# Reading a minibinder's interface with a polyketide cyclase

The surface our binder covers is a largely hydrophobic, helical stretch of a polyketide cyclase from Gammaproteobacteria, bordered by loops and a few polar side chains. All structures and effects on binding described here are computed, not measured.

The target sequence: MPKFHLTTFWLIPAPVKTVWSCLVDTETWPSWWKYVIAVEQMEEGDINGINNVRRYYWRTCLPYSLMLNLRVTQIQANRFINVEVTGDLQGEGICQLTSAGSTNQTQVEFKWRVYTCKPWMNWFASLTRPIFAWNHARVMKKGEQSLIQHLATMKNS

The 74-residue starting minibinder: MSMFEILLRMAKHMEKDDALDFIRMVLDHLSDKDDIREMVEISERIMAEDAGSDDPELKEKLYLIYQIILKRAQ

Folding the sequences together gives this model.
């Protein structure tokens, strides 16, 4: 099975605590991130959030959608969250926040190490990999832009 | 339906800037000129199918897609 290593960096003009609050409140993602159709709480984790499972329904730039279950494996408030991925993709993800030069800027690093469970994605191996990476990059770029806009509207309230 | 036709019809339904970027990315991963010429022929057919459309943004997008492919095919 082809394995994808996908890394994305966001630079968000907001303090780490603010960015963290928006990112962990994943039930609000459909309201600002157009590629997120819905997020469902599936399993409550322990008191620290370990083993919490949420189900994400994604549309993409391409004419298909994805269902992903993300299980929290490690979490440290305002620093990072690591997840196991199951569903239409399988593997693991990391989201890490750091201050970016000032207390009013946050860098977010996303790393995904995933395989597709859909056999049709192996059919055009020479094009499937760059198309998948292109689609992922577009989805994530829109997320960055939309979070910046979302945070700007919150400051005006 | 060939895979190139599927890809071109997907690009038809994307926003213009995304569609052009998508097509450039696809072309960057093709080395066989016969494949690129096949894409020219398919792009010409799609433009002909939509020639009667009253959507000028669609016509512009399809023409720009065609131009990019044609330049790569030379």
């Amino acid at each position: 099975m082809p394995k994808f290593h996908l890394t994305t960096f966001w630079l968000i003009p907001a303090p780490v605590k603010t960015v963290w609050s928006c990112l962990v409140d994943t039930e609000t993602w459909p309201s600002w991130w157009k590629y997120v159709i819905a997020v469902e709480q599936m399993e409550e984790g322990d008191i620290n959030g370990i083993n919490n499972v949420r189900r994400y329904y994604w549309r993409t730039c391409l004419p298909y959608s994805l269902m992903l279950n993300l299980r929290v494996t490690q979490i440290q408030a305002n620093r990072f969250i690591n997840v196991e991925v199951t569903g239409d993709l399988q593997g693991e993800g990391i989201c890490q926040l750091t201050s970016a030069g000032s207390t009013n800027q946050t860098q977010v690093e996303f790393k995904w190490r995933v395989y597709t469970c859909k056999p049709w994605m192996n059919w055009f191996a020479s094009l499937t990999r760059p198309i998948f990476a292109w689609n992922h990059a577009r989805v994530m770029k829109k997320g960055e832009q939309s979070l910046i806009q979302h945070l700007a509207t919150m400051k005006n309230s | 339906m060939s895979m190139f036709e599927i890809l071109l019809r997907m690009a038809k339904h994307m926003e213009k800037d995304d569609a052009l970027d998508f097509i450039r990315m696809v072309l960057d991963h093709l080395s066989d000129k016969d494949d690129i010429r096949e894409m020219v022929e398919i792009s010409e057919r799609i433009m002909a199918e939509d020639a009667g459309s009253d959507d000028p943004e669609l016509k512009e997008k399809l023409y720009l897609i065609y131009q990019i492919i044609l330049k790569r095919a030379q």

The binder's first helix lies against target Leu62, Pro63, Trp123, Phe124 and Ile131, while its second reaches across to Pro130, Trp134 and Arg138. Each round mutates the current lead, initially this starting design, and is compared with it. Mutated positions always belong to the binder.

## Round 1

What does p.Phe22Lys do in helix 2? It is expected to hurt greatly. The phenylalanine rests against target Leu62, Ile131 and Trp134, whereas the lysine variant cannot be placed reliably. Burying a charge among those hydrophobic residues is probably costly.

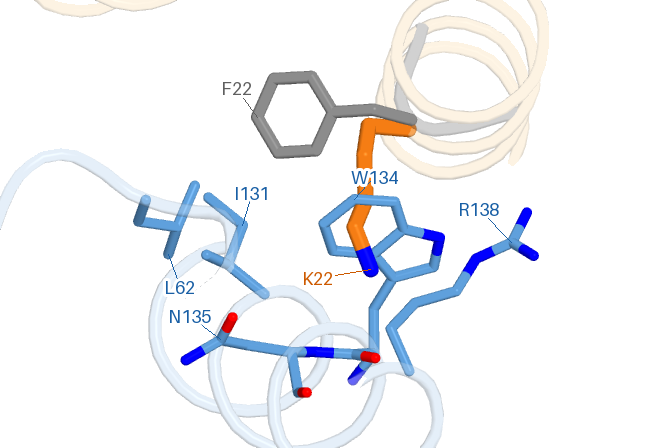
p.Phe22Lys laid onto the earlier pose, with the old side chain gray, the new one orange, and target residues including Leu62, Ile131 and Trp134 blue. These views use one predicted model apiece and draw its polar contacts as dashes; only those that persist from model to model count as bonds in the text.

## Round 2

How does p.Asp18Ser fare on the same helix? It ranks about the same and is not kept. A salt bridge to target Arg138 becomes a hydrogen bond, and packing appears elsewhere, including binder Met14 against target Leu62. The negative charge seems dispensable.

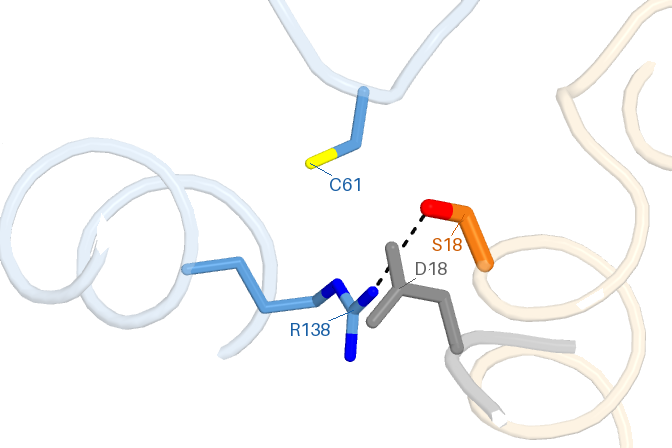
p.Asp18Ser beside target Cys61 and Arg138.

## Round 3

One turn along, what about p.Asp21Tyr? Predicted affinity is far lower. Aspartate hydrogen-bonds to target Trp134; with tyrosine, no dependable binding arrangement emerges. A bulky ring may be a poor substitute for that compact acceptor.

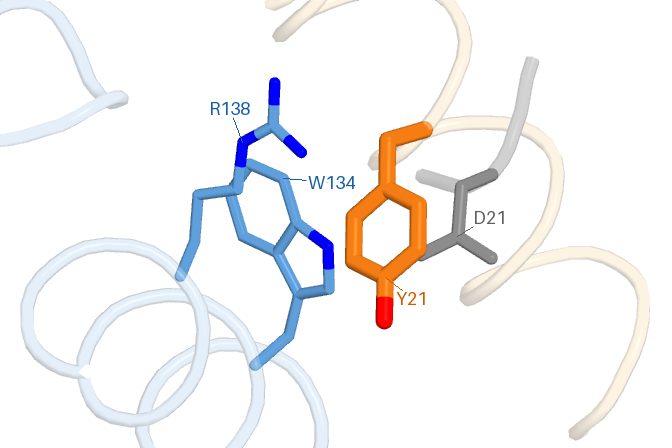
p.Asp21Tyr with target Trp134 and Arg138.

## Round 4

Does p.His29Asn, late in helix 2, make a difference? The ranking hardly moves, and the current lead stays. Both side chains lean on target Pro130, suggesting that this contact needs no ring.

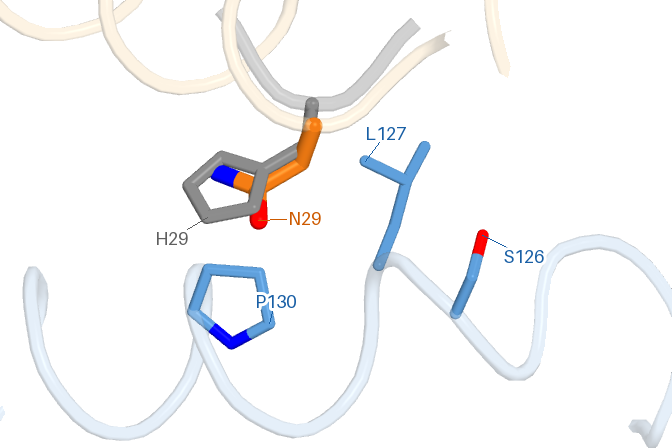
p.His29Asn near target Ser126, Leu127 and Pro130.

## Round 5

What follows from p.Leu8Gly in helix 1? Predicted affinity is essentially unchanged, and leucine remains. Glycine can destabilize helices, but neither residue consistently touches the target, which may explain the tolerance.

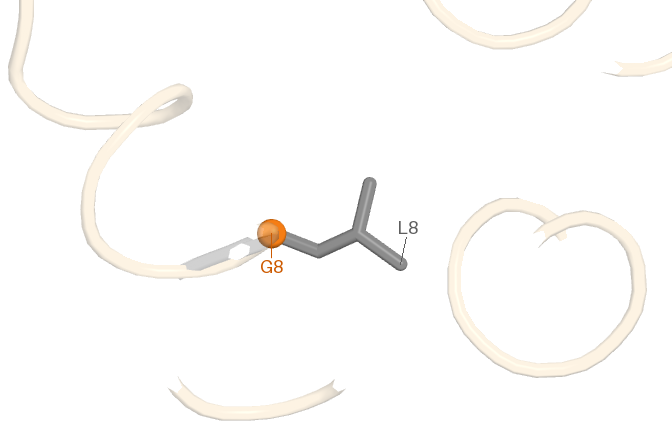
p.Leu8Gly, with no target residue near enough to draw.

## Round 6

Suppose helix 2 carries p.Met25Arg: what then? This is a much poorer predicted binder. Methionine nestles among target Pro130, Ile131 and Trp134, while the arginine variant's placement is uncertain. Its charge presumably suits this nonpolar patch badly.

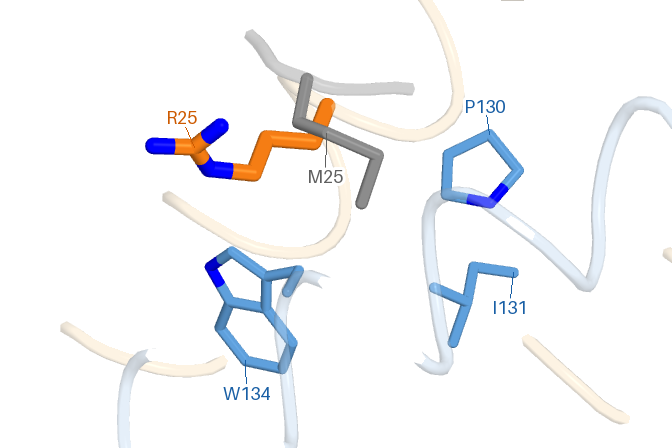
p.Met25Arg facing target Pro130, Ile131 and Trp134.

## Round 7

Where does p.Met25Ile/p.His29Ala land? It ranks worse. Both original residues touch target Pro130, and the variant has no trustworthy pose. Branched isoleucine may fit differently and alanine may fall short, but their effects cannot be separated.

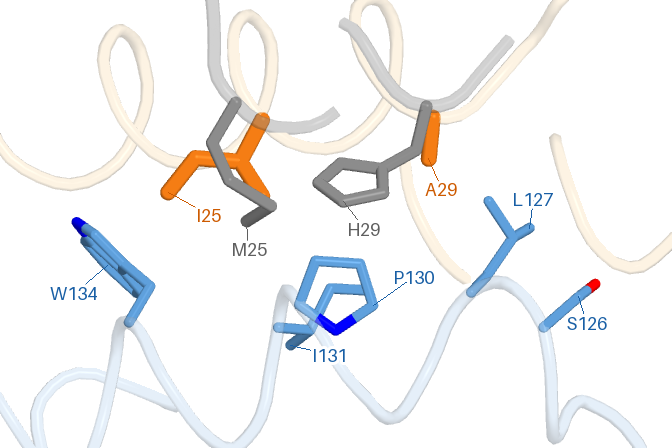
p.Met25Ile/p.His29Ala with target Leu127, Pro130, Ile131 and Trp134.

## Round 8

What would you expect from p.Asp18His/p.Met25Arg? Predicted affinity is much lower. The current lead's salt bridge to target Arg138 and its methionine packing give way to an uncertain complex. Arginine alone ranked far worse in round 6, so histidine need not be responsible.

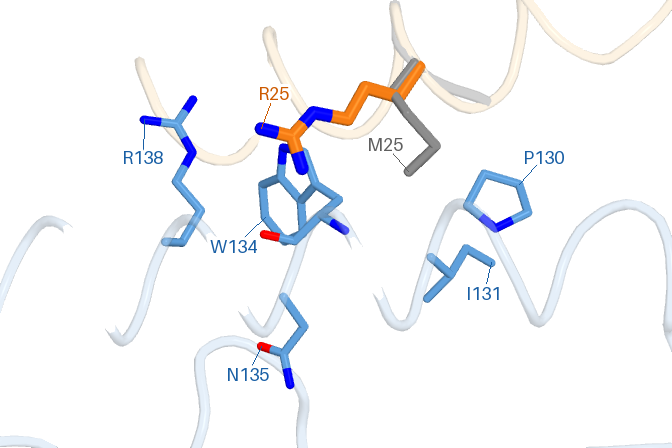
p.Met25Arg laid onto the earlier pose, near target Pro130, Ile131 and Trp134.

## Round 9

And the hydrophobic exchanges p.Phe22Ile/p.Leu30Phe? Together they are expected to hurt. Beforehand, binder Phe22 occupies its nonpolar patch and loop residue Leu30 meets target Leu127; afterward, the binder cannot be positioned with confidence. Shape probably matters alongside hydrophobicity, though either mutation could be the cause.

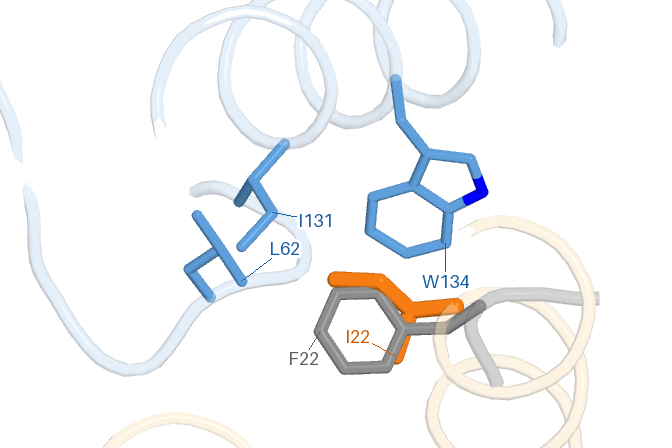
p.Phe22Ile among target Leu62, Ile131 and Trp134.

## Round 10

Back in helix 1, what does p.Ile6Met do? It gives a far better predicted binder, which becomes the current lead. Isoleucine makes no lasting target contact, whereas methionine reaches target Trp123, plausibly because it is longer and more flexible. Binder Leu7 and Met10 also gain packing against target Phe124, and binder His29 against target Leu127.

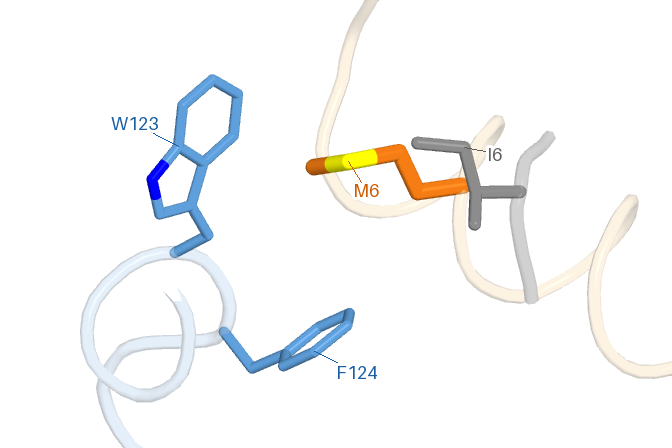
p.Ile6Met beside target Trp123 and Phe124.

## Round 11

How does p.Met3Gln/p.His13Glu, on that same helix, compare? It ranks better, and both mutations carry forward. In the current lead, Met3 lies against target Phe124 and Leu127; glutamine only grazes target Trp123, Phe124 and Ala125. Glutamate settles against target Pro63, where histidine had no stable contact.

Elsewhere, binder Met14 and Asp18 pick up target Cys61, and binder Asp21 adds packing against target Trp134, while His29 leaves target Leu127. Neither mutation can be credited alone.

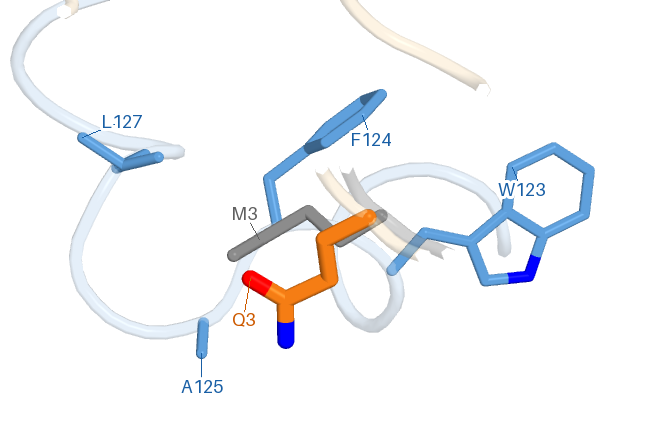
p.Met3Gln with target Trp123, Phe124, Ala125 and Leu127.

## Round 12

What if that glutamine changes through p.Gln3Asp? Predicted affinity is lower, so glutamine stays. Its glancing contacts become packing against target Phe124, and binder His29 regains target Leu127. These contacts do not explain the decline, though a charge against an aromatic ring may be unfavorable.

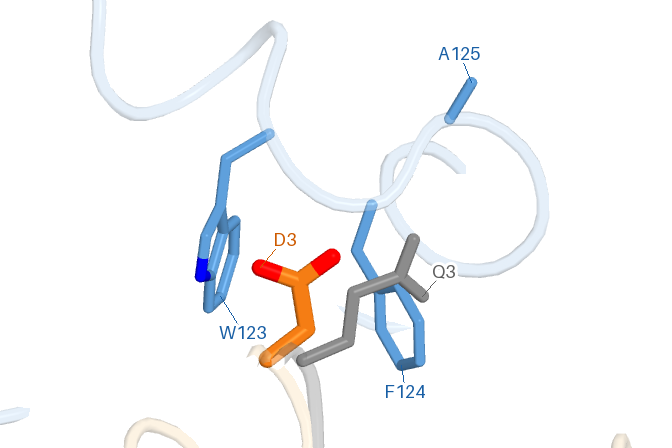
p.Gln3Asp near target Trp123, Phe124 and Ala125.

## Round 13

What comes of trading acid for amide with p.Asp18Asn? It is expected to help, and joins the current lead. Both residues hydrogen-bond to target Tyr35 and touch Cys61, but the salt bridge to target Arg138 becomes a hydrogen bond. Perhaps a neutral amide keeps these partners while costing less to withdraw from water.

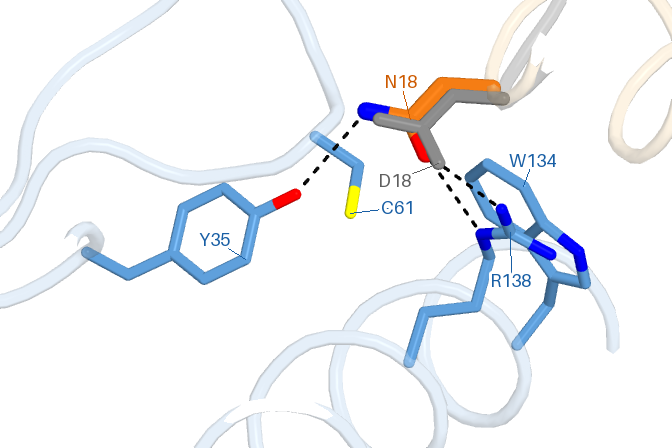
p.Asp18Asn amid target Tyr35, Cys61, Trp134 and Arg138.

## Round 14

How would you rank p.Asp21Leu/p.Leu30Tyr? It ranks far worse. By now Asp21 lies against target Trp134 and Arg138, hydrogen-bonding to the first and forming a salt bridge with the second; leucine merely brushes them. Tyrosine reaches target Leu127, which Leu30 no longer steadily touches, and binder Gln3 gains a hydrogen bond to the target's Phe124 backbone. Losing aspartate's polar bonds is a likely cause, although tyrosine is not tested alone.

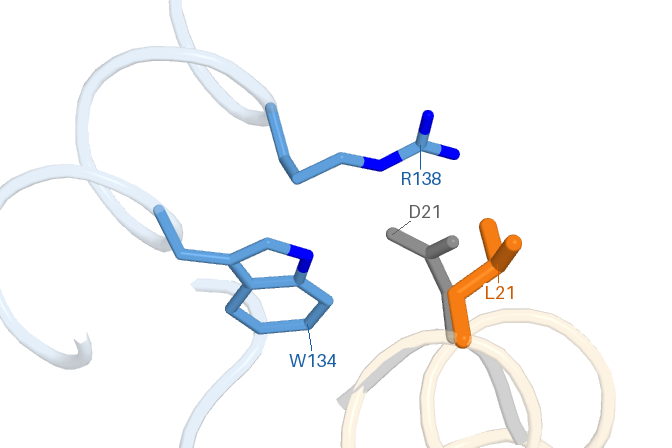
p.Asp21Leu facing target Trp134 and Arg138.

## Round 15

What about p.Glu13Met/p.Asp21Val? The result is a much poorer predicted binder. Methionine retains glutamate's contact with target Pro63. Valine still touches target Trp134 and Arg138, but without the hydrogen bond or salt bridge. Alongside rounds 3 and 14, this suggests that packing cannot replace the carboxylate.

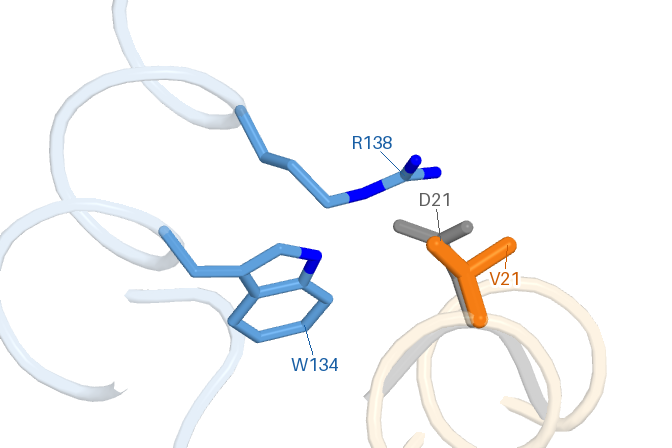
p.Asp21Val beside target Trp134 and Arg138.

## Round 16

How does the design respond to p.Met25Trp? Predicted affinity is far lower. Tryptophan keeps methionine's target partners, Pro130, Ile131 and Trp134, yet binder Asp21 loses its hydrogen bond. Binder Met10 and His29 also lose target Phe124 and Pro130, respectively. The large ring may push the surrounding interface out of alignment.

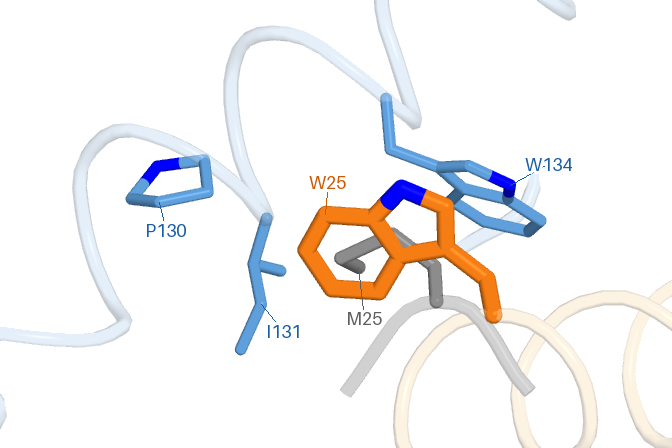
p.Met25Trp with target Pro130, Ile131 and Trp134.

## Round 17

What happens early in helix 1 with p.Gln3Phe? It is expected to hurt severely. Glutamine's light contacts give way to packing against target Leu127. Binder Leu7 and Met10 both leave target Phe124, with Leu7 turning to target Ile131, so the ring may be shifting the helix.

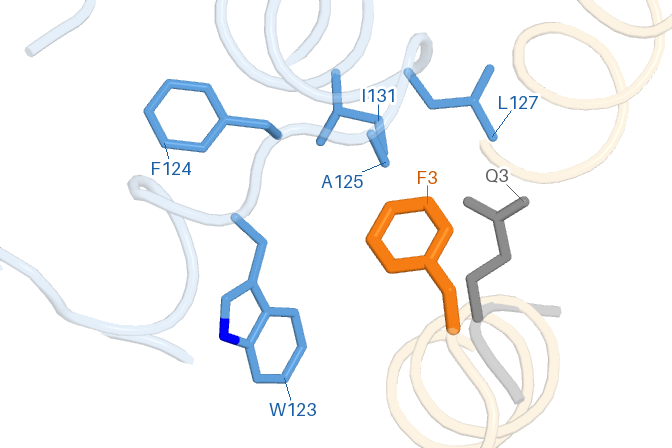
p.Gln3Phe near target Trp123, Phe124, Leu127 and Ile131.

## Round 18

Over in helix 3, what does p.Glu41Ser change? The variant ranks about level with the current lead and is set aside. Neither side chain steadily engages the target, consistent with a position outside the interface.

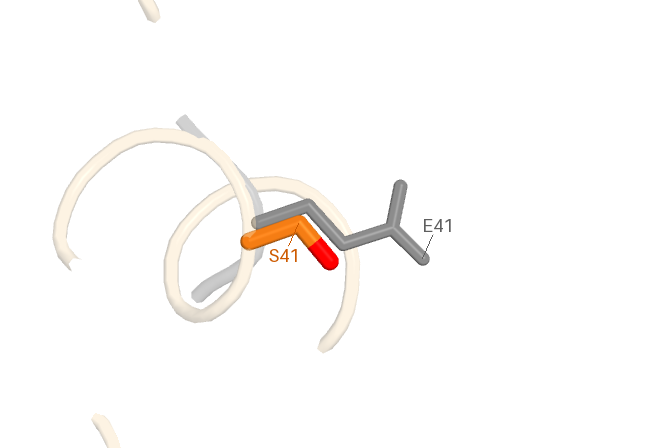
p.Glu41Ser, with no target residue within drawing range.

## Round 19

Where does p.Glu13Leu leave us? Predicted affinity is about the same, and glutamate is retained. Both residues rest on target Pro63, so this contact probably depends more on side-chain carbons than on charge.

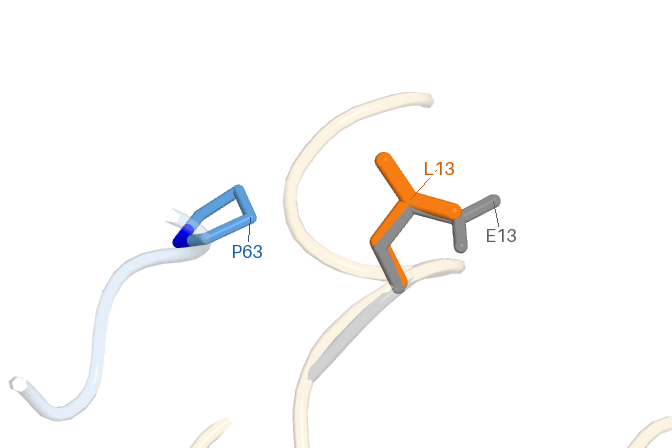
p.Glu13Leu beside target Pro63.

## What does this target want from a binder?

The best design carries p.Met3Gln/p.Ile6Met/p.His13Glu/p.Asp18Asn. It is a far better predicted binder than the start, with a confidently modelled interface.

Its sequence: MSQFEMLLRMAKEMEKDNALDFIRMVLDHLSDKDDIREMVEISERIMAEDAGSDDPELKEKLYLIYQIILKRAQ

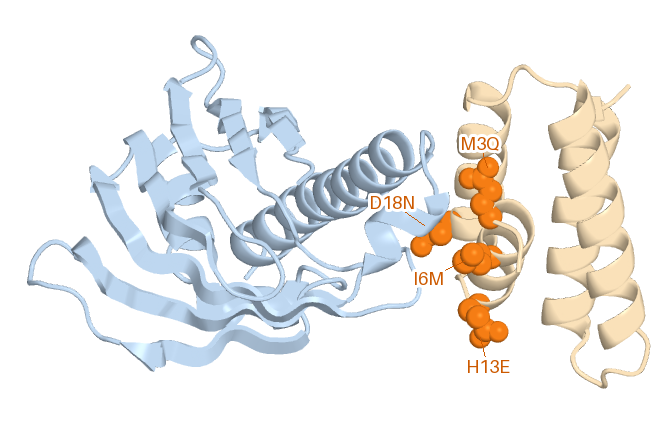
The final complex, with the target pale blue, the binder pale orange, and side chains that differ from the start as orange spheres.

The predictions favor a closely fitted hydrophobic center: aromatic Phe22 against target Leu62, Ile131 and Trp134, and flexible Met25 against target Pro130, Ile131 and Trp134. Along helix 1, they favor methionine at position 6 reaching target Trp123, with binder Leu7 and Met10 joining it on target Phe124.

Beside that center, they favor specific polar partners: aspartate at position 21 for target Trp134 and Arg138, and asparagine at 18 for target Tyr35 and Arg138. In the binder's loop, Met14 covers target Cys61, Leu62 and Trp134, and Glu15 forms a salt bridge with target Lys34, though neither position is varied. Lightly touching glutamine is preferred at 3, while positions 8, 13, 29 and 41 each tolerate the substitution tried there alone.

The predictions argue against positive charge at 22 or 25, tryptophan at 25, aspartate or phenylalanine at 3, and hydrophobic or aromatic replacements for the carboxylate at 21.